Side-chain replacements in a minibinder against an ABC transporter substrate-binding protein

The starting design was a 69-residue minibinder that laid three β-strands against a largely helical face of its target, an ABC transporter substrate-binding protein. All structures and binding outcomes described here were computed, and none was measured.

Target sequence: MWFATLLGMASPATSAANVNGAIAAVEKIHALVVAAANGPASKLAPLLERHLDLGEIARKVAGKAWDGAGESERRKFLIVLRDVMAVELDRRIRGDDRLRINEAKPLGARDVVVLTSQIRRDGSARRIDWKMRPCGASFCLFDLVGNGASLTVARRDDYAVRLKALDGSLAALTRSLRAELDGRK

Starting binder sequence: MIRVGDREVTEEELIELVREALRKKFGPDFNPEIRYLYVEYKGRTIVFVFYENENIMFAFPLKEPYYVD

On strand 3, binder L37 rested on target A179 and E180, and V39 on S176. Binder Y41 lay against target L166, D167 and A172, hydrogen bonding to D167 and the backbone of L166, while K42 formed a salt bridge with D167. From strand 4, F48 covered target R162, A165 and L166, and F50 met D158 and R162. Binder I56, F58, A59 and P61 lined the target surface formed by A149, A154 and V161. Each variant was compared with the current lead, initially this design.

(1) Here Y41K+F48T sharply lowered predicted binding. No reliable pose was found. Binder Y41 had supplied both packing and hydrogen bonds around target L166 and D167, and F48 had covered the neighboring helix. A flexible lysine and a small threonine probably could not replace those two rings, although their separate costs were unknown.

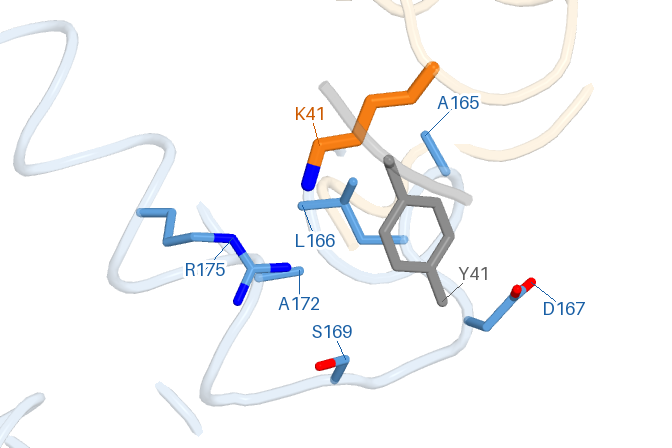
Y41K, with the variant laid onto the earlier pose, near target L166, D167 and A172; in the close-ups, old side chains are gray, new ones orange and target residues blue. Throughout, dashed lines are the polar contacts of just the one model drawn; the description keeps to bonds found in a majority of the models.

(2) Introducing E40D into the binder lowered its predicted affinity. Binder E40, on strand 3, had no stable contact with the target, yet shortening it left the pose uncertain. The contacts did not explain this, though aspartate generally suits β-strands less well than glutamate.

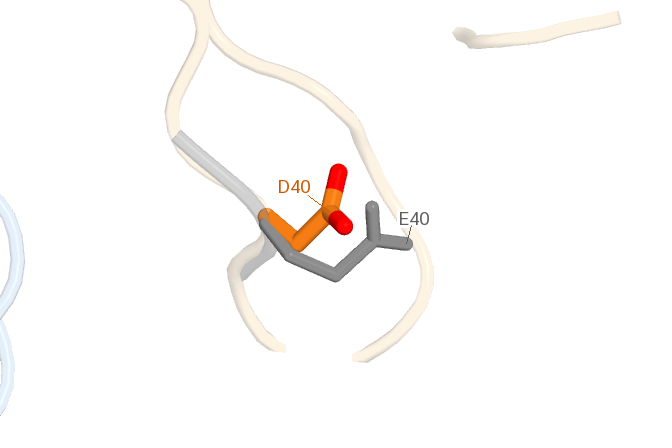
E40D, with no target residue near enough to be drawn.

(3) With E52Y+M57D, the target was predicted to be held more tightly, and this variant became the current lead. Binder position 52 only grazed target R91 before and after. On strand 5, M57 had made a backbone hydrogen bond to target R155; in a shifted pose, D57 made such bonds to R91 and R92, plus salt bridges with R91 and R126. Binder F58 also gained target L151, and P61 gained D158. A carboxylate among arginines was a plausible source of the gain, but it was not tested alone.

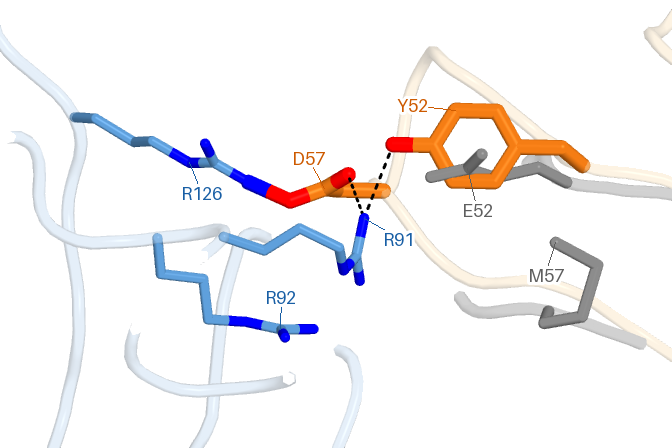
M57D and E52Y near target R91, R92 and R126, with the old binder laid onto the new pose.

(4) In the Y36L variant, modelled recognition of the target improved, and the replacement was kept. Neither side chain at this strand 3 position engaged the target consistently. Binder F50 even lost its packing on target R162, and D57 its backbone bond to R91, so the contacts offered no reason for the gain.

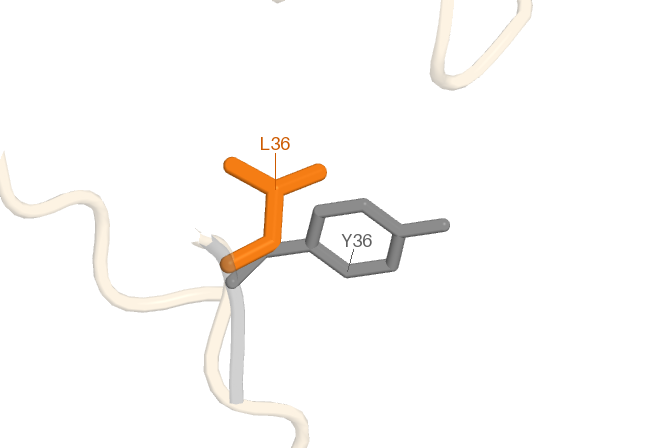
Y36L, with no target residue within drawing range.

(5) Variant Y41F+F48S+K63R brought a large predicted loss of affinity. It could not be placed on the target with confidence. Phenylalanine kept the ring at binder position 41 but lacked the hydroxyl for hydrogen bonding, while serine removed the ring that had covered target V161, R162 and A165. Binder K63 had merely brushed V161. Either aromatic replacement could have been responsible.

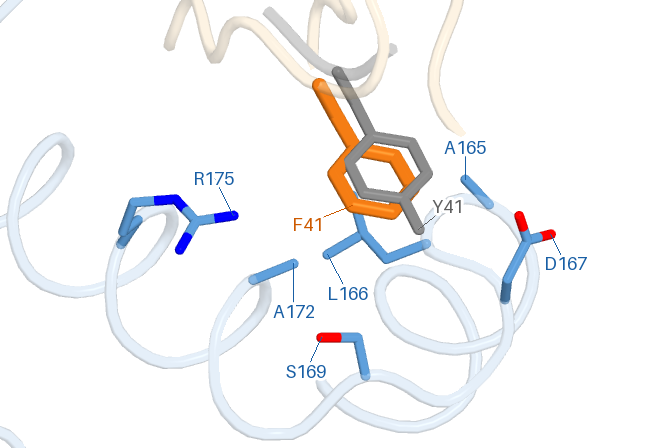
Y41F beside target A165, L166, D167 and A172.

(6) Here K25R+I46L+N55E raised predicted binding, and all three were carried forward. Binder position 25, in helix 1, remained without steady contact. On strand 4, I46 had packed against target A165, whereas L46 only skimmed A165 and L166; binder P65 now settled on A165. Loop residue 55 traded a backbone hydrogen bond to target N147 for a slight touch, and I56 and F58 shed some contacts. These changes did not clearly account for the improvement.

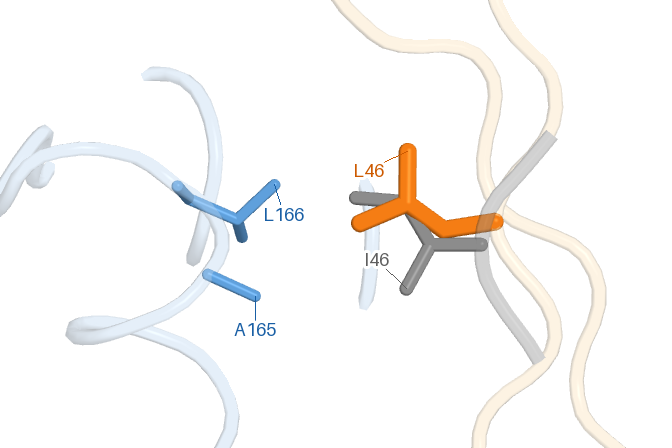
I46L beside target A165 and L166.

(7) Introducing L37M+Y52P+F58M greatly lowered the binder's predicted affinity. No dependable pose emerged. Binder L37 had rested on target E180 and F58 on A154, and both gave way to more flexible methionines. Proline, which lacks a backbone NH, may also have disturbed strand 4, even though Y52 had scarcely reached target R91.

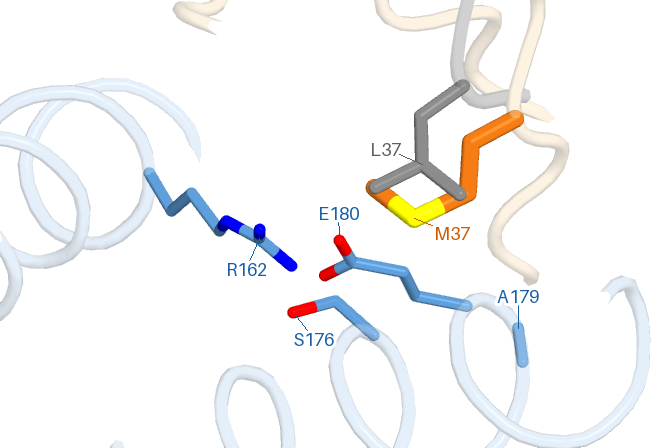
L37M near target R162, S176, A179 and E180.

(8) With L46W, the target was expected to be held far more weakly. Tryptophan packed on target A165, which leucine had only skimmed, but binder P65 lost its place there. New contacts from binder I56 to target N147, and from F58 to R92 and A149, did not compensate. The bulky indole may have crowded a spot better suited to a medium aliphatic side chain.

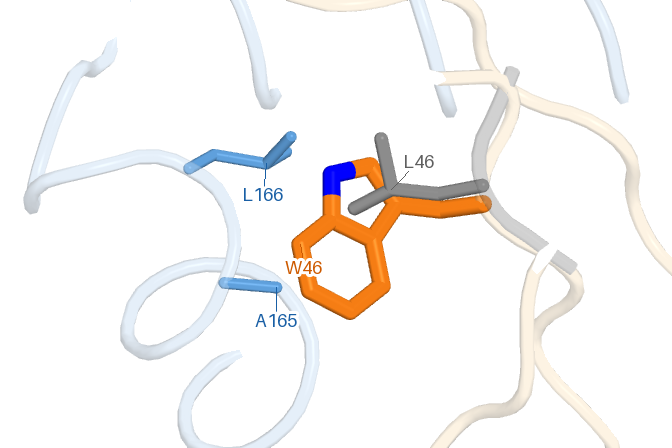
L46W beside target A165 and L166.

(9) In the L37F+Y41D variant, predicted recognition was much poorer than in the current lead. The pose became unreliable. Aspartate gave up the ring of binder Y41 and would have put a negative charge near target D167, while phenylalanine added bulk where L37 had met target E180. The first seemed the likelier liability, but the two were not separated.

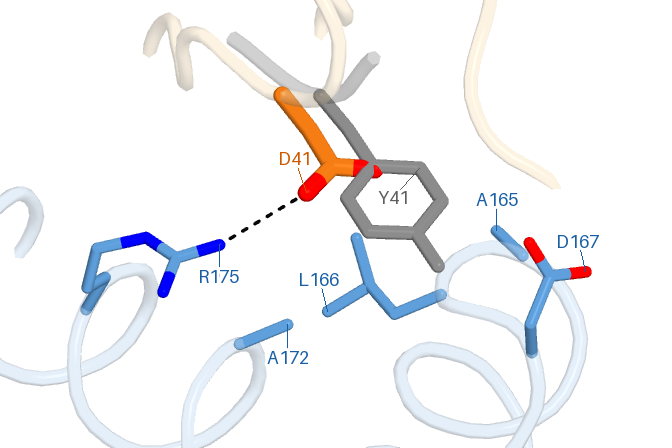
Y41D near target L166, D167, A172 and R175.

(10) Variant K42E+E55D+D57N showed a large loss of predicted affinity. Binder K42 had paired with target D167, and E42 set like charges together instead. N57 packed on target R92 and made a backbone hydrogen bond to it, but lacked the salt bridge of D57 with R91. Binder R35 also lay near that arginine. Although D55 gained a backbone bond to target N147, the loss of two charge pairs probably outweighed it.

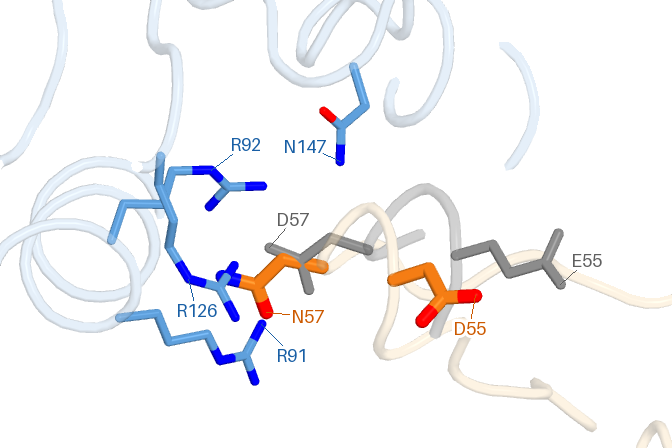
D57N and E55D with target R91, R92, R126 and N147.

(11) Here L37K+F48Y steeply reduced predicted binding. Binder K37 kept the packing on target E180 and added a salt bridge. Y48 hydrogen bonded to the backbone of target R162 and still packed on that residue, but no longer on V161 or A165. Binder I56 and D57 also gained contacts with target R92. The new polar bonds may have been poor compensation for lost nonpolar cover.

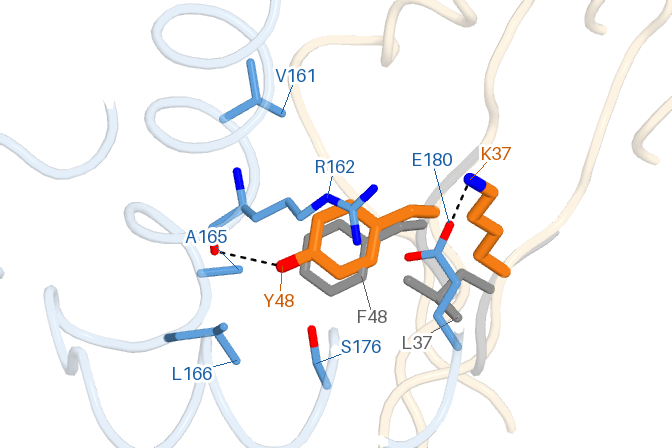
F48Y and L37K with target V161, R162, A165 and E180.

(12) Introducing F30Y raised the binder's predicted affinity, making this variant the current lead. The residue sat in a binder loop and had no lasting target contact with or without the hydroxyl. Any benefit was presumably indirect.

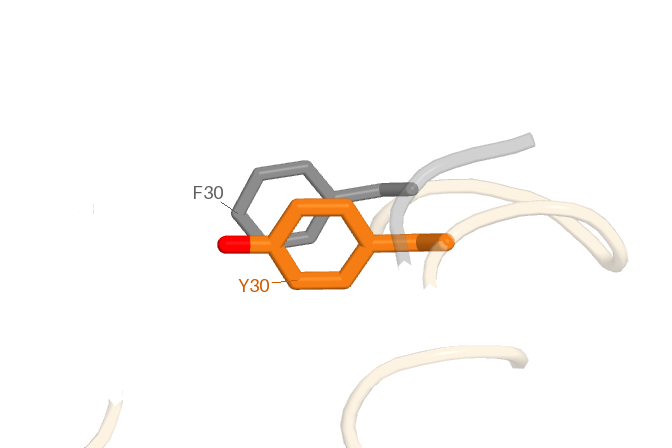
F30Y, with no target residue close enough to appear.

(13) With F58L+E64D, the target was predicted to be held more weakly. Binder F58 had spanned target A154, R155 and D158, whereas leucine sat on A149, L151 and A154. E64 had formed a salt bridge with target K164, which the shorter aspartate hardly reached. Binder D57 also exchanged its bonds to target R91 for contacts with R92. Shorter reach at either replaced position could have explained the decline.

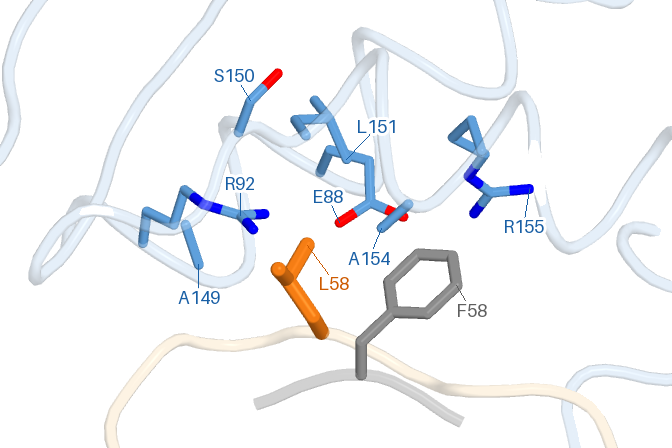
F58L with target R92, A149, L151, A154 and R155.

(14) In the E55G variant, modelled recognition was far poorer. Both residues made only glancing contact with target N147, but neighboring binder I56 lost its packing on A149, and D57 its salt bridge with R91. Glycine may have loosened the loop that positioned them.

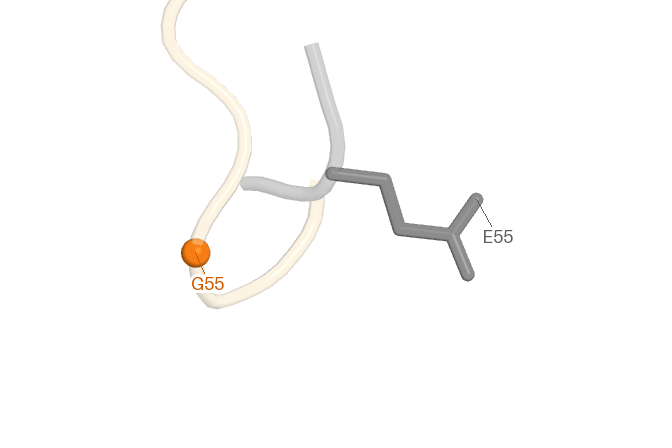
E55G, with the old binder laid onto the new pose and no target residue near enough to be drawn.

(15) Variant L37M+L46F+P61E suffered a large predicted loss of affinity. No trustworthy pose remained. Binder L37 had packed on target A179 and E180, L46 on A165, and P61 on D158 and V161. Phenylalanine may have crowded position 46, as tryptophan seemed to, and glutamate at 61 would have faced the acidic D158.

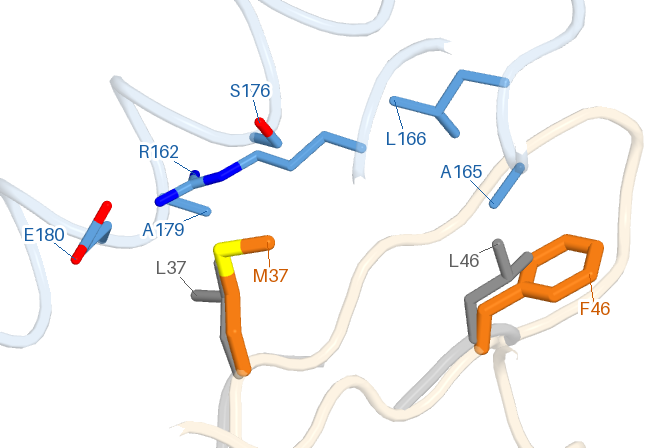
L37M and L46F near target A165, L166, A179 and E180, with the variant laid onto the earlier pose.

(16) Here Y41L+I56Q lowered predicted binding severely. The pose was again uncertain. Leucine could not reproduce the side-chain hydrogen bonding of binder Y41 around target L166 and D167, and glutamine put a polar group where I56 had rested on target A149. Either change might have been costly.

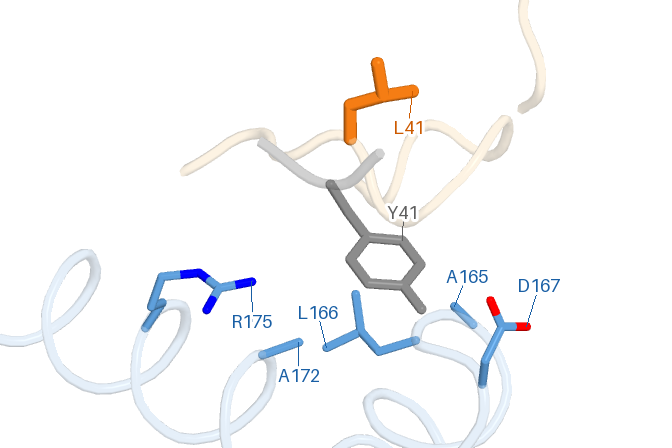
Y41L near target L166, D167 and A172, with the variant laid onto the earlier pose.

The best design was variant 12, which carried K25R+F30Y+Y36L+I46L+E52Y+N55E+M57D. Its interface was modelled with confidence, and its predicted binding was far better than that of the starting design.

Final binder sequence: MIRVGDREVTEEELIELVREALRKRFGPDYNPEIRLLYVEYKGRTLVFVFYYNEEIDFAFPLKEPYYVD

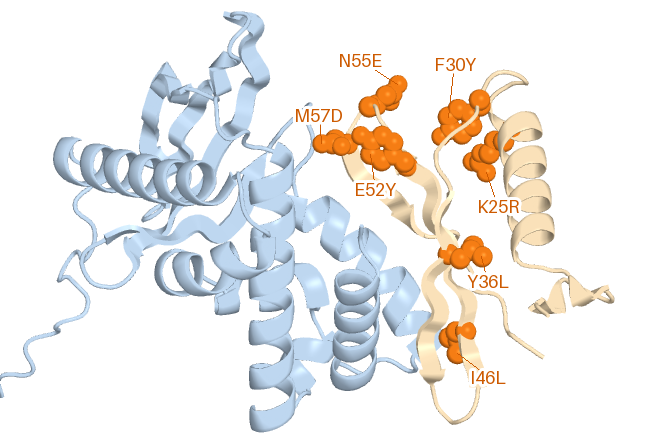
The final complex, with the target pale blue, the binder pale orange and side chains that differ from the start as orange spheres.

Against this target, the predictions favored a largely nonpolar strand surface bordered by complementary charges. Binder Y41 offered both a ring and a hydroxyl to the site around target L166, D167 and A172. F48, F50 and F58 covered the helix from target A154 to A165, assisted by P61, P65 and a modest leucine at 46. Binder L37 and V39 met target S176, A179 and E180, and I56 met A149. The favored charge pairs were binder K42 with target D167, D57 with R91, and E64 with K164.

The predictions disfavored every variant that replaced binder L37, Y41, F48 or F58, although each of those carried other replacements too. They also argued against large rings at 46, glycine at 55, aspartate at 40, and acidic groups facing target D167. Added contacts did not guarantee a predicted gain, and positions without steady target contact, such as 30 and 36, were worth varying.